# Mutating a helical minibinder against glutaredoxin arsenate reductase

The starting design was a 73-residue minibinder that laid two helices across a surface formed mostly by loops on its target, a bacterial glutaredoxin arsenate reductase.

Target sequence: MKYKVAFVCVHNSCRSQMAEGWAKKLGGDIFEVYSAGTEKYPEVKPLAVQVMEEVGVDMSEHKPKLISDIPEVLDILITMGCNVTCPFVPNKHKEDWGLVDPSGGSIDDFRKTRDVIKRKVEELIERVKNGELLLN

Starting binder sequence: SELERELRAILRELAAMYREQERHRREQMGLYESGELPKPQFKRYLRGLRAFLRMLMERAARARRDYRRRAAQ

Here is the predicted structure of the unmutated complex.
Amino acid sequence: MKYKVAFVCVHNSCRSQMAEGWAKKLGGDIFEVYSAGTEKYPEVKPLAVQVMEEVGVDMSEHKPKLISDIPEVLDILITMGCNVTCPFVPNKHKEDWGLVDPSGGSIDDFRKTRDVIKRKVEELIERVKNGELLLN
Amino acid sequence: SELERELRAILRELAAMYREQERHRREQMGLYESGELPKPQFKRYLRGLRAFLRMLMERAARARRDYRRRAAQ
């Protein structure tokens, strides 16, 4: 059985997309992975695509999505800093990662965000595999 | 007994999930009433909430059935 995990930020154009990419690559055996935003945005940020491709994560089919495009109930909900104004999806476990939005910054800012997200995804996978979350 | 402690722990965790969802329901209702959450999104949230609460009740019932079965062995 795979757990439904969704990564959410405002536009689903950078942070939540990088998280989707990492979670599919590193945790595809245990996760059914989704991402979404609370507001429309036309495309995934080119720099986000670029820095993920540098580390072998293919983002070519990724596109910004809305909360209405993901399941109505989740096992895990991860917000990337959109806190109380973010539409809520009922879930068994919720975390806010509170990540800095690298938009408008340098490619190095995007790389730093990419690497922080990788570490957080790895830690999440480990916590799930160790039974540390009440998901069943 | 150990079986009783296991059941109580499961039910305590499910109660905590219920309380968290009730807090979020109040927040979502407030956003809807203020106009910050459009009606279609609020209705979608309510559908998900109903399904989630049904799942909590089913998990509680399953935990109680498993306890009774194991205690009878």

On binder helix 1, Glu13 and Met17 touched target Leu134, while Gln21, His24 and Gln28 gathered around target Phe88. On helix 2, Arg44 and Arg47 formed salt bridges with target Glu72, Tyr45 and Phe52 covered the target loop from Phe88 to Lys92, and Met55 and Arg59 lay beside that lysine.

Every structure and every gain, loss or tie described here was estimated by computation rather than measured. Each mutant was made from, and compared with, the best design so far, called the reference.

## 1. Y45L/F52Y

Y45L/F52Y was predicted to associate less readily than the reference. Binder Tyr45 had rested on target Phe88 and Pro90, and binder Phe52 on target Pro90, Asn91 and Lys92. The mutant could not be placed reliably, perhaps because one aromatic ring was lost or the other gained a hydroxyl.

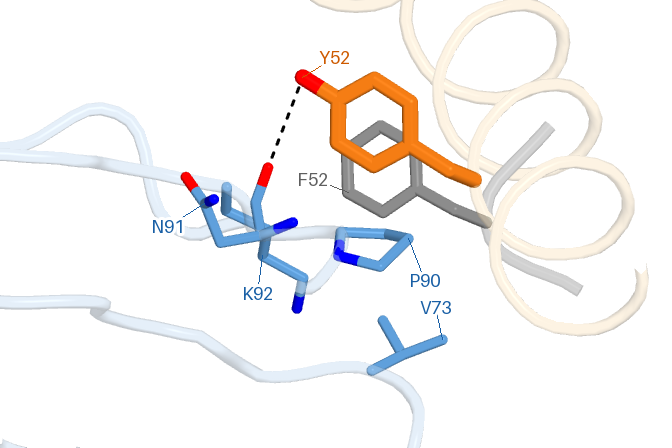
F52Y beside target Pro90, Asn91 and Lys92, with the old side chain gray, the new one orange and target residues blue. These views use one predicted model apiece and draw its polar contacts as dashes; only those that persist from model to model count as bonds in the text.

## 2. Q28M/G48V

Q28M/G48V compromised predicted affinity and left the binding position uncertain. Methionine removed the amide that had touched target Phe88. Binder Gly48 had only grazed target Glu72, Val73 and Pro90, where a branched valine may have lacked room.

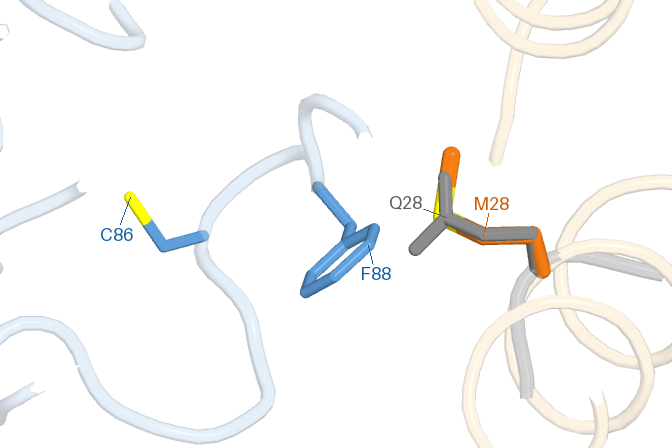
Q28M, overlaid on the reference pose, near target Cys86 and Phe88.

## 3. Q28F/R44W/Y45L/R59I

In a word, the prediction for Q28F/R44W/Y45L/R59I was worse. Binder Arg44 had paired with target Glu72 and hydrogen-bonded to the backbone of target Ile70. Tryptophan could not supply that charge, and two neighbors of target Phe88 changed as well. No dependable arrangement emerged to separate these effects.

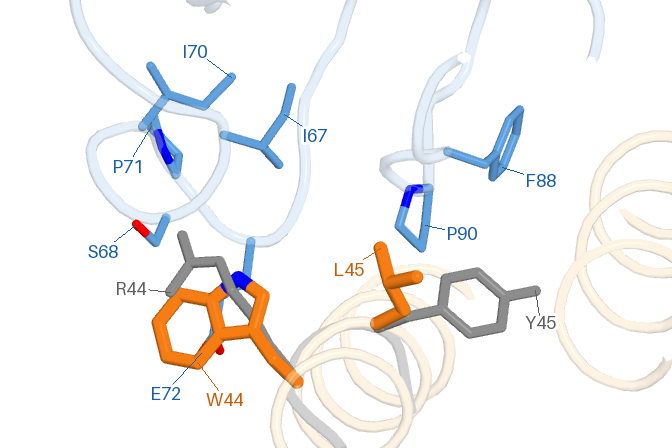
R44W and Y45L, overlaid on the reference pose, near target Ile70, Glu72, Phe88 and Pro90.

## 4. M17W/G48V

M17W/G48V was expected to bind less readily than the reference, and its placement was unresolved. Flexible binder Met17 had fitted against target Lys92 and Leu134. A rigid indole there, or valine at binder position 48, may have crowded the interface.

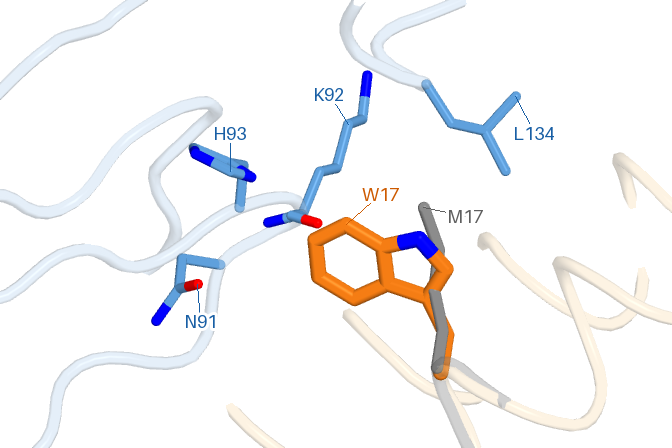
M17W, overlaid on the reference pose, near target Lys92 and Leu134.

## 5. Q21E/L31M/F52Y/R59L

Computed affinity fell with Q21E/L31M/F52Y/R59L. Binder Gln21, which had touched target Phe88, acquired a charge, and binder Phe52 again gained a hydroxyl. Both groups are costly to bury, but without a trustworthy model of the complex the cause remained open.

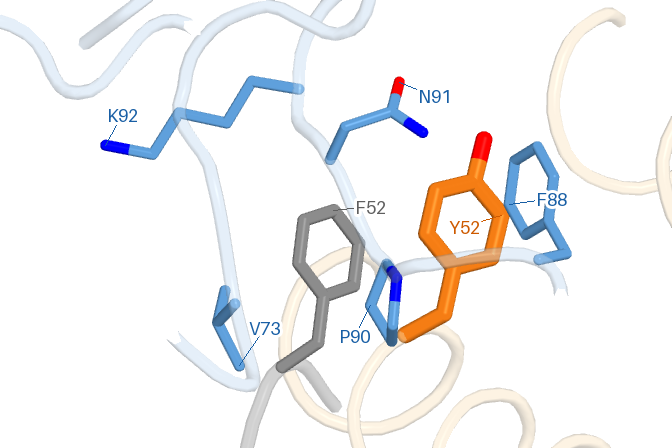
F52Y among target Val73, Phe88, Pro90, Asn91 and Lys92.

## 6. R47N/G48D

The prediction for R47N/G48D was worse, with no settled binding mode. Asparagine gave up the salt bridge from binder Arg47 to target Glu72, while aspartate brought a negative charge near that same glutamate. Attraction may thus have become repulsion.

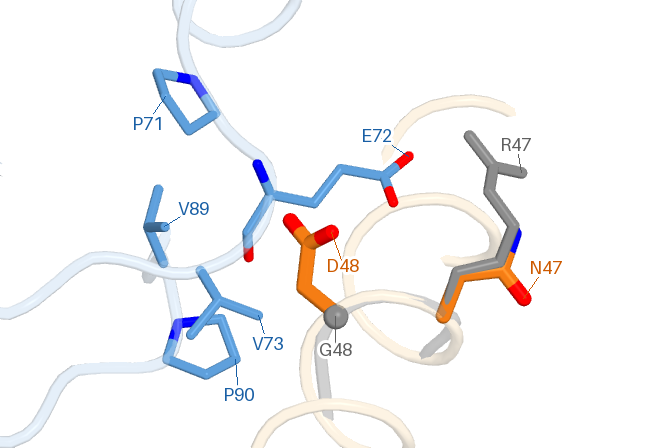
R47N and G48D, overlaid on the reference pose, near target Glu72, Val73 and Pro90.

## 7. L49F/R59H

L49F/R59H was predicted to associate far more readily and became the reference. Binder Arg59 had held a positive charge close to target Lys92. Histidine, usually neutral, instead hydrogen-bonded to that lysine and nestled against target Leu134 and Asn136, plausibly relieving repulsion.

Binder Phe49, like the leucine before it, only brushed target Pro90. Elsewhere, binder Leu14, Gln21 and Ala51 gained contacts with target Leu134, Pro90 and Val73, respectively. Either mutation could have helped the helices settle in this way.

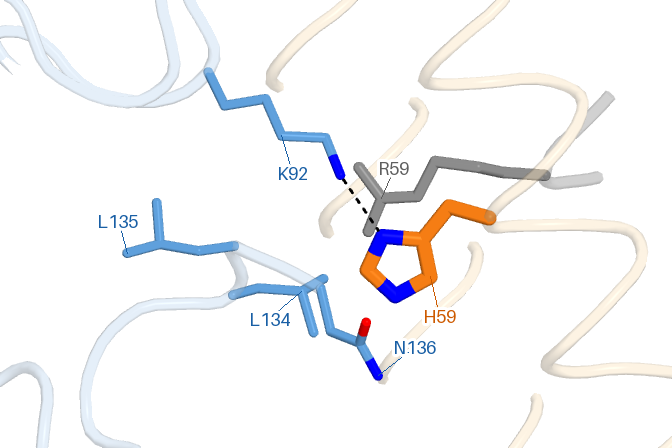
R59H beside target Lys92, Leu134 and Asn136.

## 8. E20Q/R44Y/F52T/M55I

E20Q/R44Y/F52T/M55I severely compromised predicted affinity and gave no reliable complex. Tyrosine could not reproduce the salt bridge from binder Arg44 to target Glu72, and threonine offered the target loop much less surface than binder Phe52 had. Both losses may have contributed.

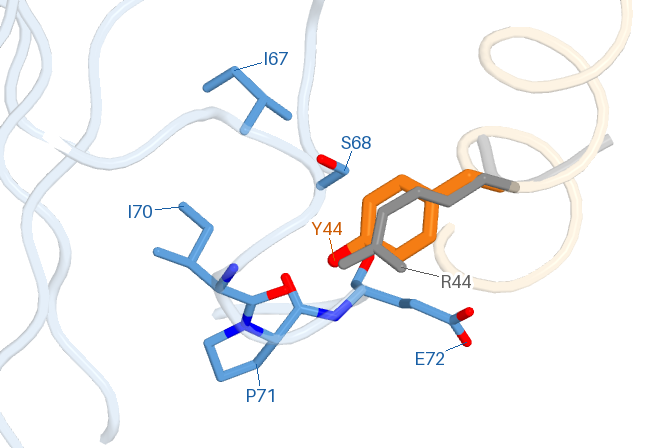
R44Y, overlaid on the reference pose, near target Ser68, Ile70 and Glu72.

## 9. M17K/R44S/G48L/F52Q

The computed verdict on M17K/R44S/G48L/F52Q was far worse, and its orientation was uncertain. The binder lost a charged partner for target Glu72 and the ring covering target Pro90 to Lys92, while gaining bulk at position 48. These changes obscured any separate effect of its new Lys17.

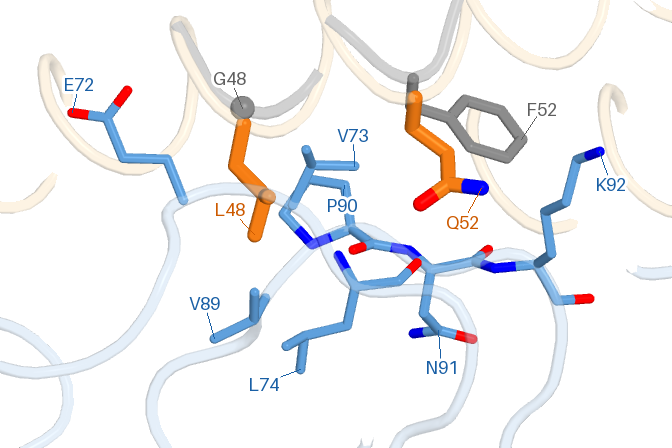
F52Q and G48L, overlaid on the reference pose, near target Glu72, Val73, Pro90 and Lys92.

## 10. E13L/M17L/E20G/F52Y

E13L/M17L/E20G/F52Y was expected to bind far less readily and found no convincing placement. Two binder residues touching target Leu134 changed shape, and glycine may have loosened helix 1. Every mutant containing F52Y had now fared poorly, although none tested it alone.

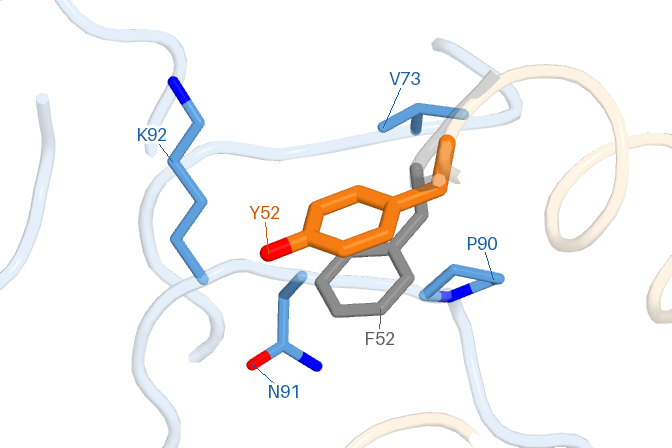
F52Y beside target Val73, Pro90, Asn91 and Lys92.

## 11. M17Q/H24G

M17Q/H24G improved predicted affinity, and both mutations were carried forward. Binder Gln17 stayed against target Lys92 and exchanged methionine's packing on target Leu134 for a hydrogen bond to its backbone. Binder Gly24 gave up the contact with target Phe88, and binder Phe52 no longer rested on target Pro90. The new bond may have outweighed these losses, perhaps aided by binder Arg62 no longer lying near the like charge of target Lys92.

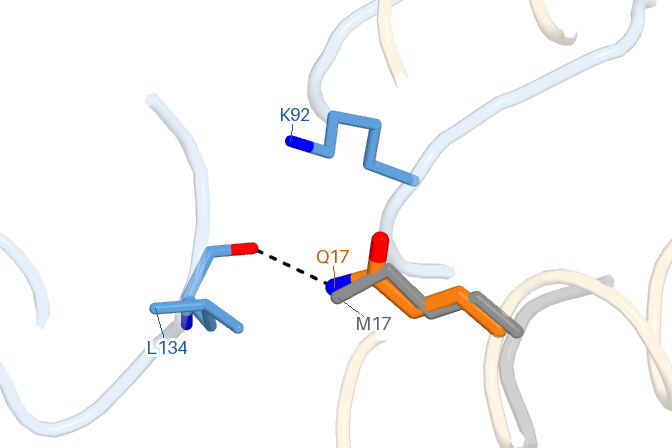
M17Q beside target Lys92 and Leu134.

## 12. R44V/G48Y/F52Q/R62T

R44V/G48Y/F52Q/R62T came out far worse in prediction, with no well-defined complex. Binder Arg44 had hydrogen-bonded to the target backbone at Ser68 and Ile70, and binder Arg62 had done so at Asn136. Their short replacements probably could not reach, while the binder again lost its Phe52 ring and gained bulk at position 48.

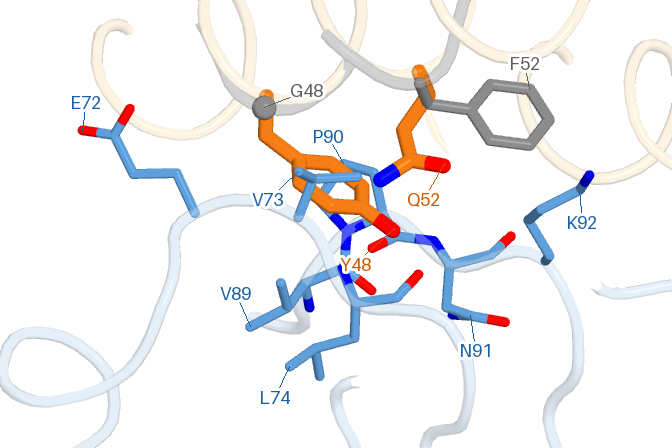
F52Q and G48Y, overlaid on the reference pose, near target Val73, Pro90, Asn91 and Lys92.

## 13. G24H/H59M

G24H/H59M was predicted to associate about as readily as the reference, which was retained. Binder His24 recovered its contact with target Phe88. Binder Met59 lost histidine's hydrogen bonds but lay against target Lys92, Leu134, Leu135 and Asn136. The effects may have been small or may have cancelled.

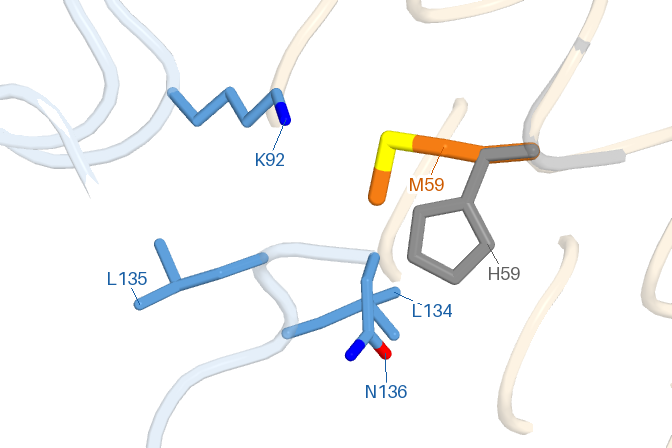
H59M beside target Lys92, Leu134, Leu135 and Asn136.

## 14. Q17K/K39E/M55E/H59M

Predicted affinity improved with Q17K/K39E/M55E/H59M, which became the reference. Binder Lys17 hydrogen-bonded to the target backbone at Lys92 as well as Leu134. Binder Glu55 gave up methionine's contact with target Val73 but formed a salt bridge with target Lys92, despite lying near the target's negative Asp75.

Binder Met59 again packed along the end of the target chain, binder Gln28 gained contact with target Phe88, and binder Glu39 made no lasting contact. Better polar pairing around target Lys92 was a plausible explanation, though no mutation was isolated.

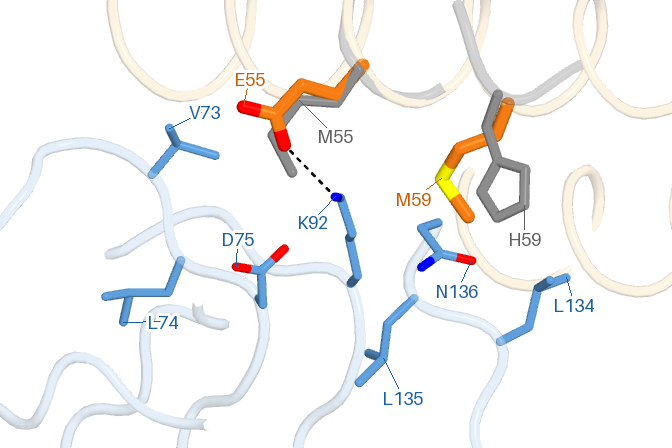
H59M and M55E near target Asp75, Lys92, Leu134 and Asn136.

## 15. E13W/K17W

The prediction for E13W/K17W was far worse. Both binder positions had touched target Leu134, and the lysine had also donated hydrogen bonds to the target backbone. The mutant could not be positioned with confidence, suggesting that two large rings poorly replaced these flexible, polar side chains.

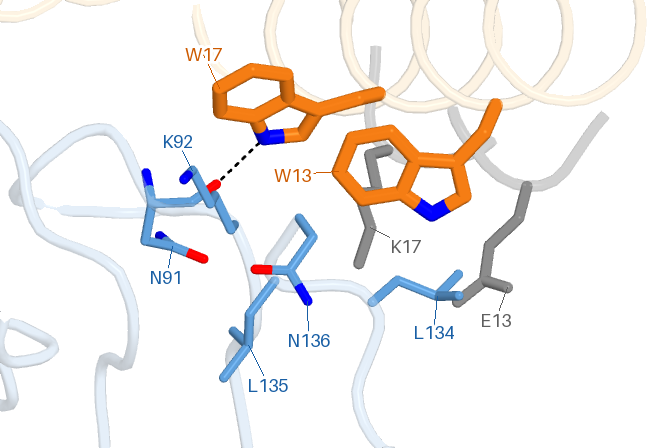
E13W and K17W near target Lys92, Leu134 and Asn136.

## 16. F49L/M59R

F49L/M59R was expected to bind far less readily, and its binding mode was unclear. It restored the two starting residues replaced in mutant 7. Arginine may have renewed repulsion with target Lys92, but the loss of binder Phe49 could also have mattered.

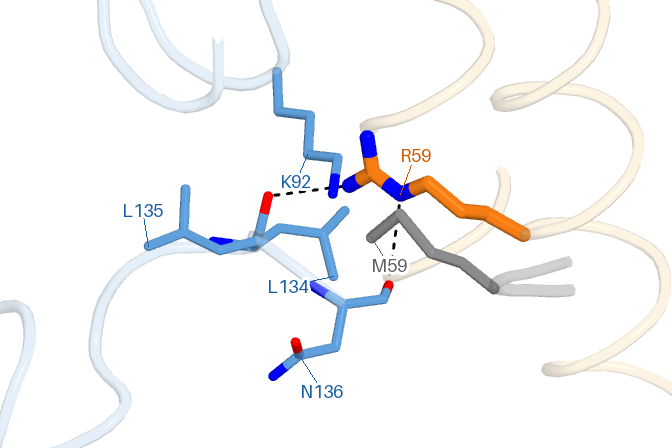
M59R beside target Lys92, Leu134 and Asn136.

## 17. Q28L/F49N

Q28L/F49N greatly compromised computed affinity. Binder Leu28 still touched target Phe88 and binder Asn49 still skimmed target Pro90, so local contacts did not explain the drop. Farther away, binder Lys17 and Gln21 lost hydrogen bonds to the target backbone at Leu134 and Asn91. Binder Glu20 gained a salt bridge with target Lys94, and binder Phe52 gained packing with target Val73 and Pro90, suggesting that the helices had shifted.

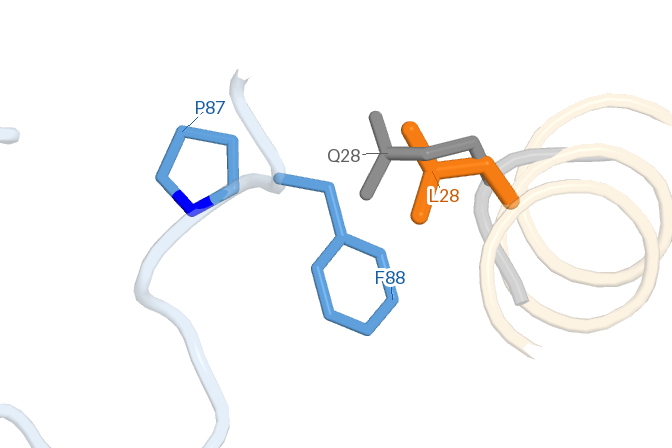
Q28L beside target Pro87 and Phe88.

## What the predictions favored

Mutant 14 was the best design overall and was predicted to bind far better than the start, from which it differed by M17K/H24G/K39E/L49F/M55E/R59M.

Final binder sequence: SELERELRAILRELAAKYREQERGRREQMGLYESGELPEPQFKRYLRGFRAFLRELMEMAARARRDYRRRAAQ

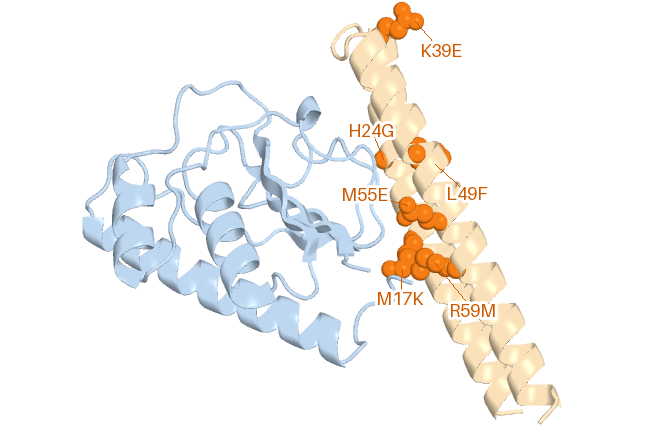
The final complex, with the target pale blue, the binder pale orange and side chains that differ from the start as orange spheres.

Around target Lys92 and Leu134, the predictions favored a flexible hydrogen-bond donor at binder position 17, glutamate at 55, and methionine or histidine at 59. Binder Ile10, Glu13 and Leu14 completed the packing on target Leu134. Along the target loop from Phe88 to Lys92, the best binder kept aromatic Tyr45 and Phe52 alongside polar Gln21 and Gln28, while its positive Arg44 and Arg47 faced target Glu72. The favored designs also carried Phe49, despite its slight direct contact.

The changes to avoid in the binder were bulk or negative charge at 48, tryptophan at 17, a return to arginine at 59, and replacement of Arg44, Tyr45, Arg47, Phe49 or Phe52. Because every mutant combined mutations, each of these preferences remained an inference.